# A minibinder against a Roadblock/LC7 domain

The starting design was a 64-residue minibinder with four helices, and it had no reliably predicted way of sitting on its target, a Roadblock/LC7 domain-containing protein from Nocardioidaceae. All structures and binding effects described here were inferred by computation, not observed in experiments.

Target sequence: MTESAQPLIDSSSFAPGPVIWEDDIWVLARHDAGGALGLSLLHREPEGLGQLDDDHASQLGRIGNRIIRIIEHLPEAGTVALGRIAGERVCLTFEVTGVPEERLHDVATKLANWGGEARV

Starting binder sequence: DEEDYDREVEEILRRRFPDEELERLLEKIREVFPNISESGAYWWVYFFVEANDFEGFLSLLEEQ

The two are predicted to dock like this:
């Protein structure tokens, strides 16, 4: 038996939209941000920021930085607006104007170079 | 390699901030994540620097 919720919690039960990248711990999914491109980085477990495992807290900082760097190196991108949705599950949000939908493949693929799987 | 990137982040931050200022920023991260690894704490500081909204994001993390 794996030690997660055996098996891993399916992202469809919590993701705010289509998943573009994921690993065993984290899910990066689209969310509706009006005219901006919106991405949510969510923990698979319903664990909030204060309950987060120390290793997972380190991962969150590392992955969050990578997401911002990848997006802001896109030729169309402005500054990424970073946010957080409070709740039972860690959710960091990244919102940026000017980035067309087709760039999601580039973002997911570049993030996957560090681990995990692109889903677009 | 992750280890190579961890080292680069530390070096960037130590060049950018005086030691006392960097330790103060790391301590703020440890207040949110008391047992975070040293490399993890450096990545959070770097994350704030790259976000270009250090005070705003730090407030979001401290929200309780």
């Amino acid at each position: 038996m794996t030690e997660s919720a055996q098996p891993l919690i399916d992202s469809s039960s919590f993701a705010p939209g289509p998943v573009i990248w994921e690993d065993d711990i984290w899910v990066l999914a689209r969310h509706d941000a009006g005219g901006a491109l919106g991405l949510s980085l969510l923990h698979r477990e319903p664990e909030g920021l204060g309950q987060l495992d120390d290793d997972h807290a380190s991962q969150l900082g590392r992955i969050g930085n990578r997401i911002i760097r990848i997006i802001e190196h896109l030729p169309e991108a402005g500054t990424v607006a970073l946010g957080r949705i409070a709740g039972e599950r860690v959710c960091l949000t990244f919102e940026v104007t000017g980035v067309p939908e087709e760039r999601l493949h580039d973002v997911a693929t570049k993030l996957a170079n560090w681990g995990g799987e692109a889903r677009v | 390699d992750e280890e190579d990137y961890d080292r680069e982040v530390e070096e960037i931050l130590r060049r950018r901030f005086p030691d006392e200022e960097l330790e103060r920023l790391l301590e703020k991260i440890r207040e949110v994540f008391p047992n975070i690894s040293e490399s993890g704490a450096y990545w959070w500081v770097y994350f704030f620097v790259e976000a270009n909204d250090f005070e705003g994001f730090l407030s979001l993390l401290e929200e309780q």

Each mutant was compared with the parent sequence, meaning the best design up to that point.

## The binder's helices and loops

The first mutant combined D to W at position 6 in helix 1, I to Y at loop position 36, and F to I at position 57 in helix 4. With these swaps, the binder's predicted hold on the target loosened. Neither version had a dependable placement, so contacts could not explain the loss, and no single swap could be blamed.

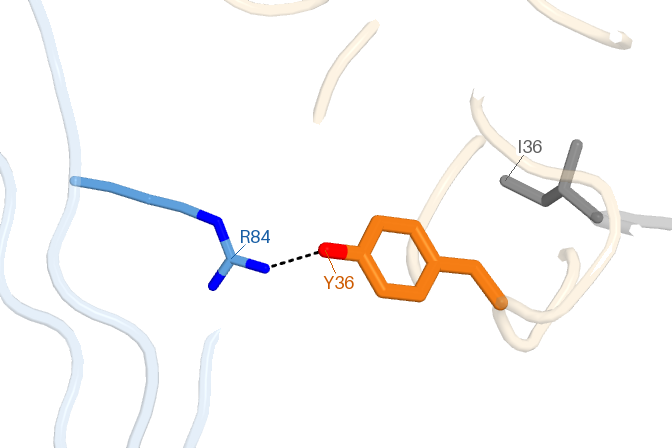
I to Y at position 36 with target R84, the old binder overlaid on the new pose; close-ups show the old side chain in gray, the new in orange and target residues in blue. Only one of the repeated predictions is pictured each time, with dashes for its possible hydrogen bonds; only those that persist from model to model count as bonds in the text.

Given only F to V at position 57, the binder was expected to bind about as well as before. Trading an aromatic ring for a small branched side chain left its placement unresolved, and the parent sequence stayed.

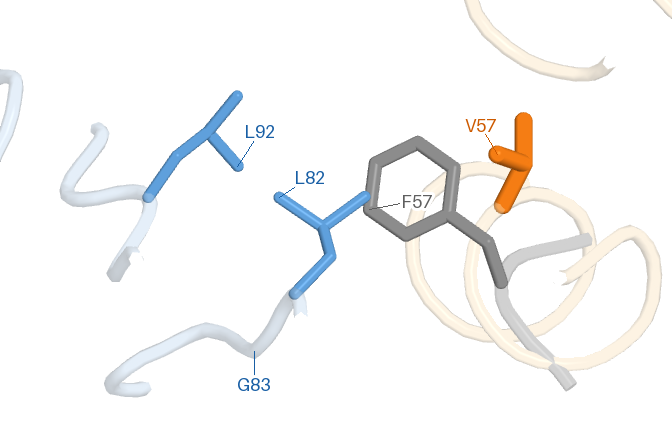
F to V at position 57, with target L82, G83 and L92.

Binding was next computed for E to Q at position 2, I to R at position 36 and L to P at position 60, and the result was a loss relative to the parent sequence. Proline tends to disrupt helices and may have disturbed helix 4, but with the swaps combined and the pose still uncertain, that remained a guess.

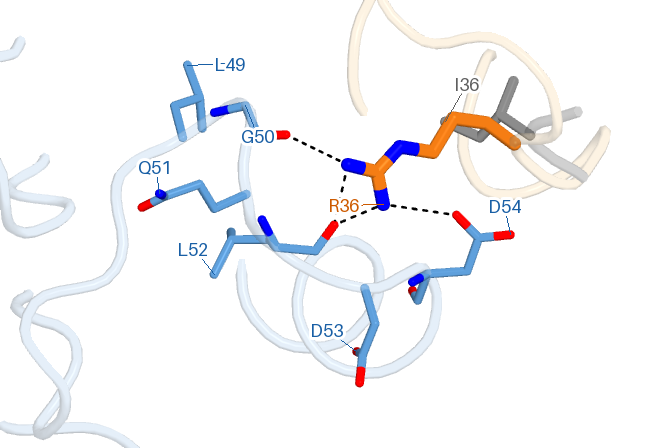
I to R at position 36, the old binder overlaid on the new pose, with target L49, G50, Q51, L52, D53 and D54.

With R to S at position 24 in helix 2, N to G at loop position 35 and Y to M at position 46 in helix 3, the modelled hold tightened, and this mutant became the parent sequence. The binder now had a definite pose. Its S24 made no consistent contact, G35 grazed target D54, and M46 brushed target N65. Such light contacts hardly explained the gain, and the credit could not be divided among the swaps.

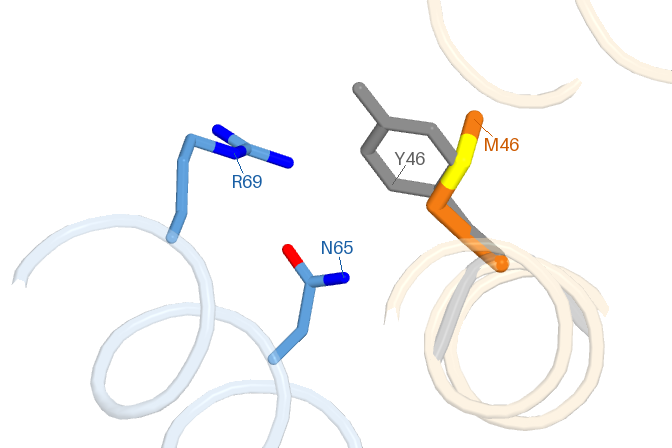
Y to M at position 46, with target N65 and R69.

## The polar face of the target helix

If given E to D at position 50 in helix 3, the binder was predicted to bind much as before. Its E50 had sat near target E72, a like charge, whereas the shorter D50 formed a hydrogen bond to target N65 and a salt bridge with R69. These attractive-looking contacts brought no clear benefit, and the swap was not kept.

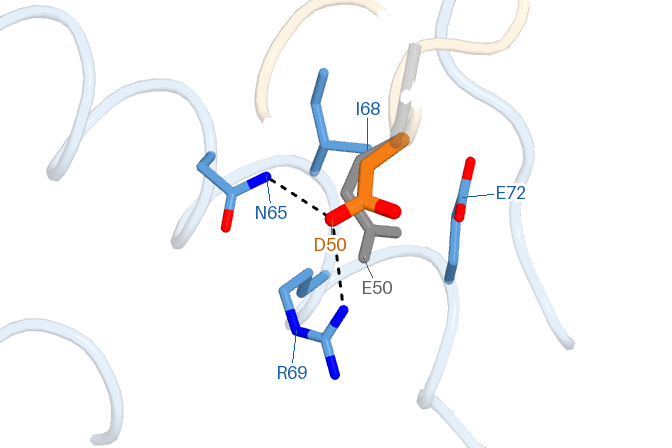
E to D at position 50, with target N65, I68, R69 and E72.

For Y to E at position 5 in helix 1, computed binding showed a gain over the parent sequence. The tyrosine had no lasting contact with the target, but the glutamate formed a salt bridge with target R66 and a hydrogen bond to W114. An acid plausibly suited this arginine-rich surface, and E5 was carried forward.

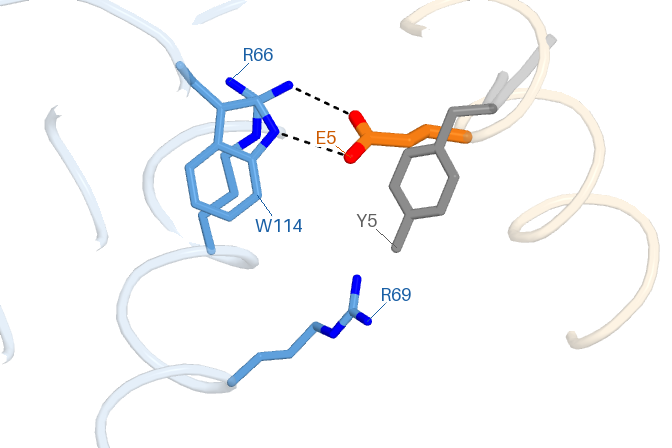
Y to E at position 5, with target R66, R69 and W114.

With W to N at position 43 in helix 3, the predicted hold tightened. The tryptophan had lain against target R62 and N65; asparagine kept the R62 contact and added a hydrogen bond to N65. Elsewhere, binder E5 met R62, E8 formed a salt bridge with R69, and M46 settled against N65. A small polar side chain may have let the surfaces fit more closely, and N43 joined the parent sequence.

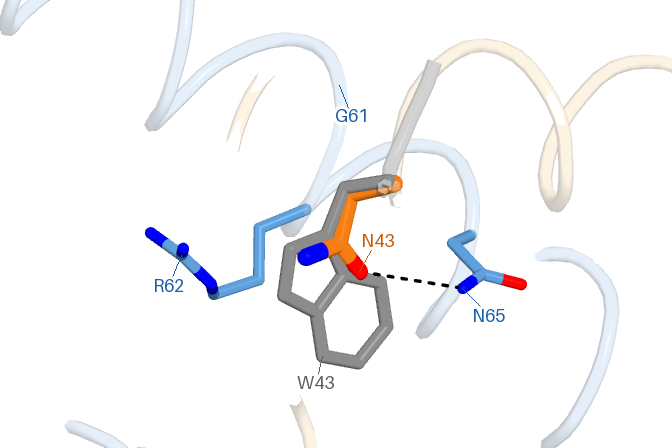
W to N at position 43, with target G61, R62 and N65.

## The surface around target G61

Given W to H at position 44 in helix 3, the binder was expected to bind worse. Its tryptophan had covered target L60 and G61 while hydrogen-bonding to the backbone of A57. Histidine retained these contacts and added a backbone hydrogen bond to G61, although binder E5 lost touch with R62. Glycine has no side chain and leaves a hollow on a helix surface, which the smaller, more polar ring probably filled less well.

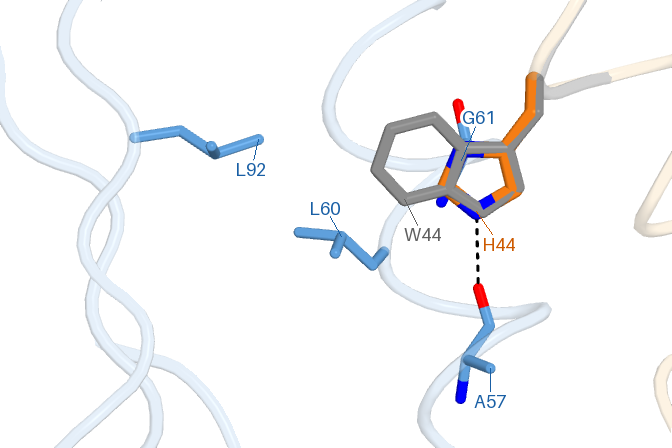
W to H at position 44, with target A57, L60, G61 and L92.

Modelled binding for W to A at position 44 came out far below that of the parent sequence. Alanine only grazed target G61, giving up both the L60 contact and the hydrogen bond to A57. The salt bridge to target R69 passed from binder E8 to E5, E5 left R62, and N43 gained a backbone hydrogen bond to N65. These adjustments apparently could not replace the large ring, so W44 stayed.

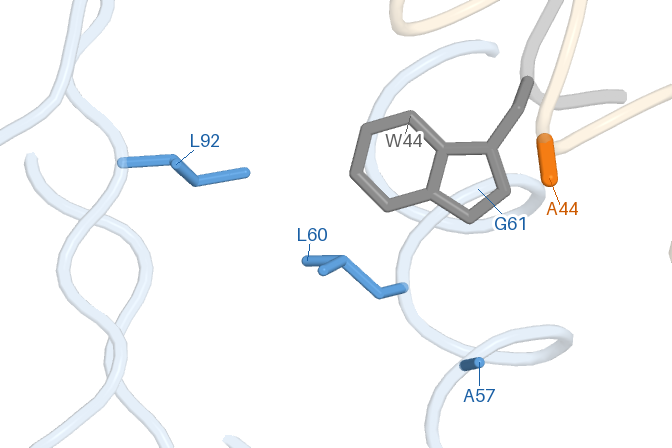
W to A at position 44, with target A57, L60, G61 and L92.

## The binder's tail and target R84

With E to S at position 63 in the binder's terminal loop, the predicted hold was essentially unchanged. Glutamate had touched target L49 and formed a salt bridge with R84, while serine offered a hydrogen bond to R84. Binder L60 also came against R84, and E5 lost its R62 contact. The salt bridge seemed dispensable, but the swap was not adopted.

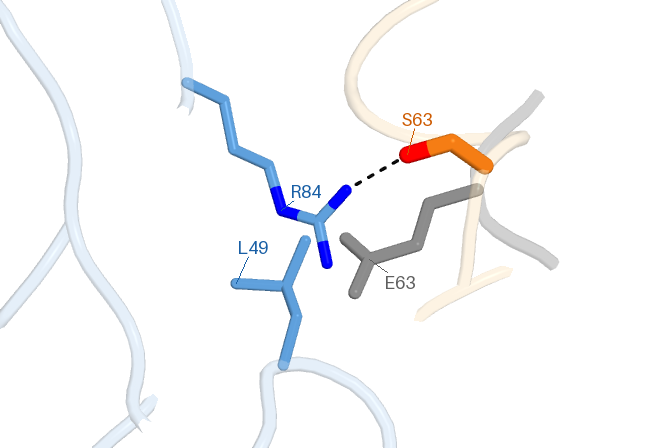
E to S at position 63, with target L49 and R84.

If given S to N at position 59 in helix 4, the binder was likely to bind no differently, according to the prediction. Serine had only skimmed target R84, and asparagine made no persistent contact. This position appeared to contribute little, and S59 remained.

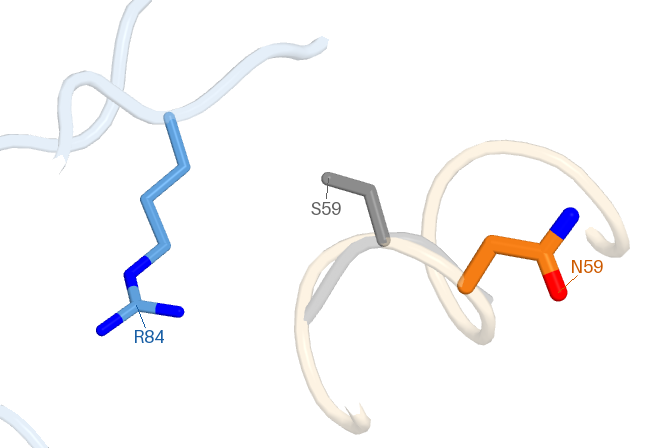
S to N at position 59, with target R84.

## Between the target's helix and strands

Binding was computed for F to M at position 47 together with E to L at position 50, both in helix 3, and the result was a gain. Binder F47 had contacted target G64, N65, I68, L82, L92 and F94; the flexible methionine kept all but I68 and F94. Binder E50 had rested on R69 close to the like-charged E72, whereas L50 lay against I68 and R69. Binder A51 lost contact with L82.

Covering I68 with leucine may have helped, as may a better fit from methionine. Relief of charge repulsion alone seemed insufficient, given the neutral D50 result. Neither swap was tested separately, and both were carried forward.

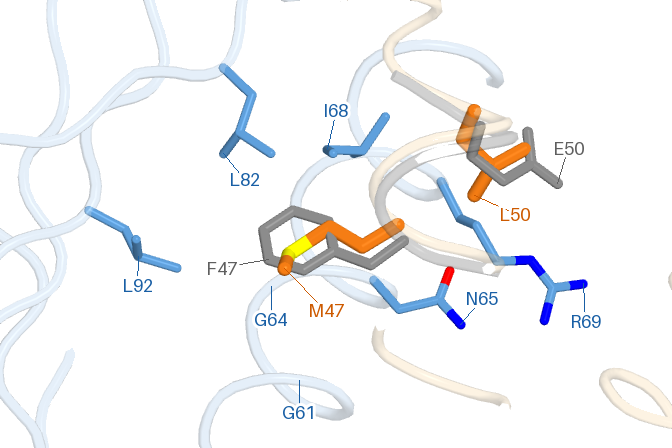
F to M at position 47 and E to L at position 50, with target G61, G64, N65, I68, R69, L82 and L92.

With N to Y at position 43, the modelled hold loosened. Tyrosine lay against target G61 and R62 and hydrogen-bonded to R62, but the bond to N65 disappeared. Binder A51 regained L82, while E5 lost its packing against R66 and W114 and its hydrogen bond to W114. As with the original tryptophan, a bulky ring here seemed to hinder neighboring contacts, and N43 was retained.

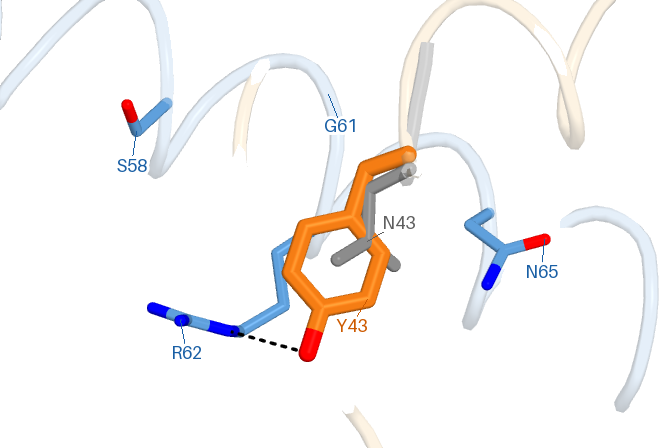
N to Y at position 43, with target S58, G61, R62 and N65.

Given F to N at position 57 in helix 4, the binder was expected to bind far better, and this mutant became the parent sequence. Phenylalanine had made no stable target contact, whereas asparagine rested against L82. Binder N52 now touched target V80 and formed a backbone-to-backbone hydrogen bond with it. Binder L60 moved from L49 to L82, and E5 lost contact with R62.

The gain probably reflected a better seating along the target strand, more than asparagine's own contact. Valine at position 57 had made no difference, but it was tried before the binder had a settled pose, so size and polarity could not be separated as causes.

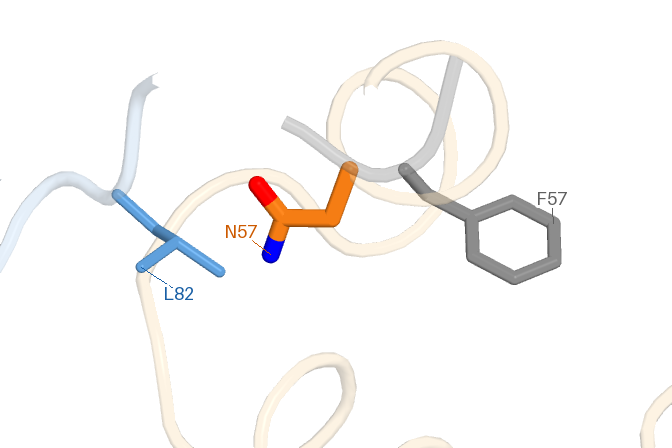
F to N at position 57, with target L82.

## Binder helix 3 against target A57 to N65

For N to D at position 43, predicted binding was on a par with the parent sequence. Aspartate preserved the contacts with target G61 and R62 and the hydrogen bond to N65, and added a salt bridge with R62. Binder E5 also turned to R62 for packing and a salt bridge, losing its R66 packing and W114 hydrogen bond, while E2 stopped resting on R62. The gains and losses may have cancelled, and N43 stayed.

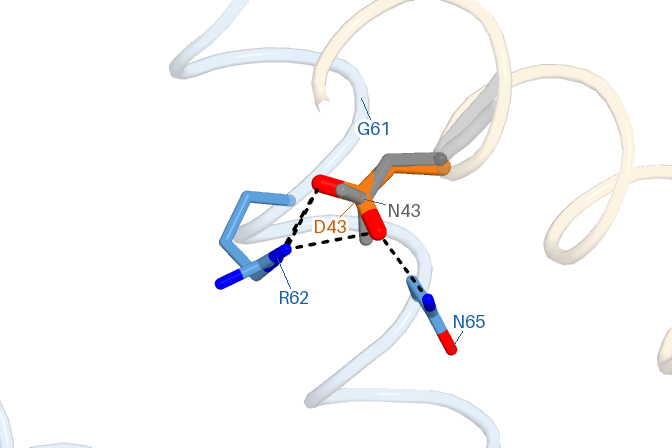
N to D at position 43, with target G61, R62 and N65.

With W to D at position 44, the predicted hold loosened greatly. Tryptophan's cover over target L60 and G61 and its hydrogen bond to A57 gave way to a binder with no trustworthy placement. A short, charged side chain presumably could not fill this largely nonpolar site and would be costly to bury, so the swap was dropped.

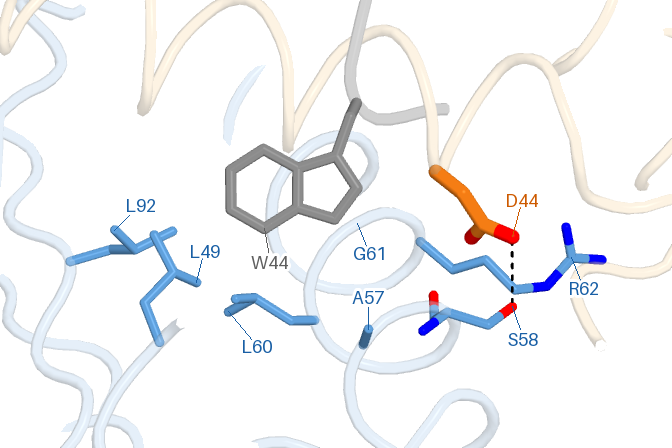
W to D at position 44, with target L49, A57, S58, L60, G61, R62 and L92.

## The whole interface

The best design was the mutant that introduced N57, and it also carried E5, S24, G35, N43, M46, M47 and L50. It was predicted to bind far better than the starting design, with a confidently modelled interface.

Final binder sequence: DEEDEDREVEEILRRRFPDEELESLLEKIREVFPGISESGAYNWVMMFVLANDFEGNLSLLEEQ

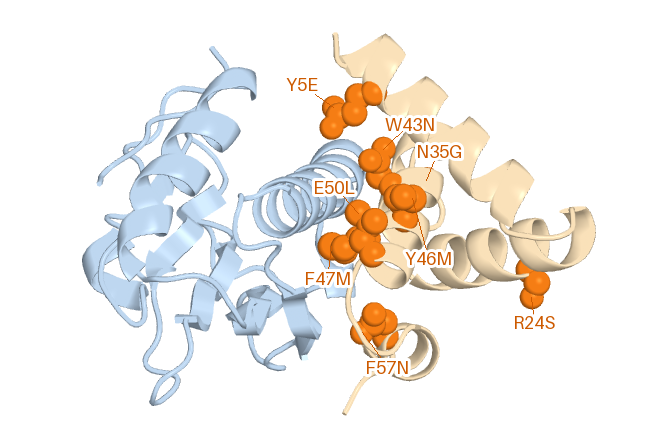
The final complex, with the target in pale blue, the binder in pale orange and side chains that differ from the start as orange spheres.

The predictions favored a binder that laid helix 3 along the target helix, with tryptophan at position 44 covering target L60 and G61 and bonding to the A57 backbone. Beside it, position 43 did best with a short polar side chain, N or D, able to hydrogen-bond to target N65. Nonpolar side chains continued the interface, with binder M46 on N65, M47 reaching G64, L82 and L92, F48 on L82, and L50 on I68.

On one flank, the favored design set the acidic E2, E5, D6 and E8 against target R62, R66 and R69, with E5 also bonding to W114. On the other, asparagine at position 57 accompanied a close fit to the target strand, involving the backbone of binder N52 at V80 and binder L60 at L82 to R84.

The predictions argued against smaller or charged replacements for W44, bulky aromatics at position 43, and keeping Y5 or F57. They were indifferent to the swaps tried at positions 59 and 63, and they did not reward an added salt bridge at position 43 or 50.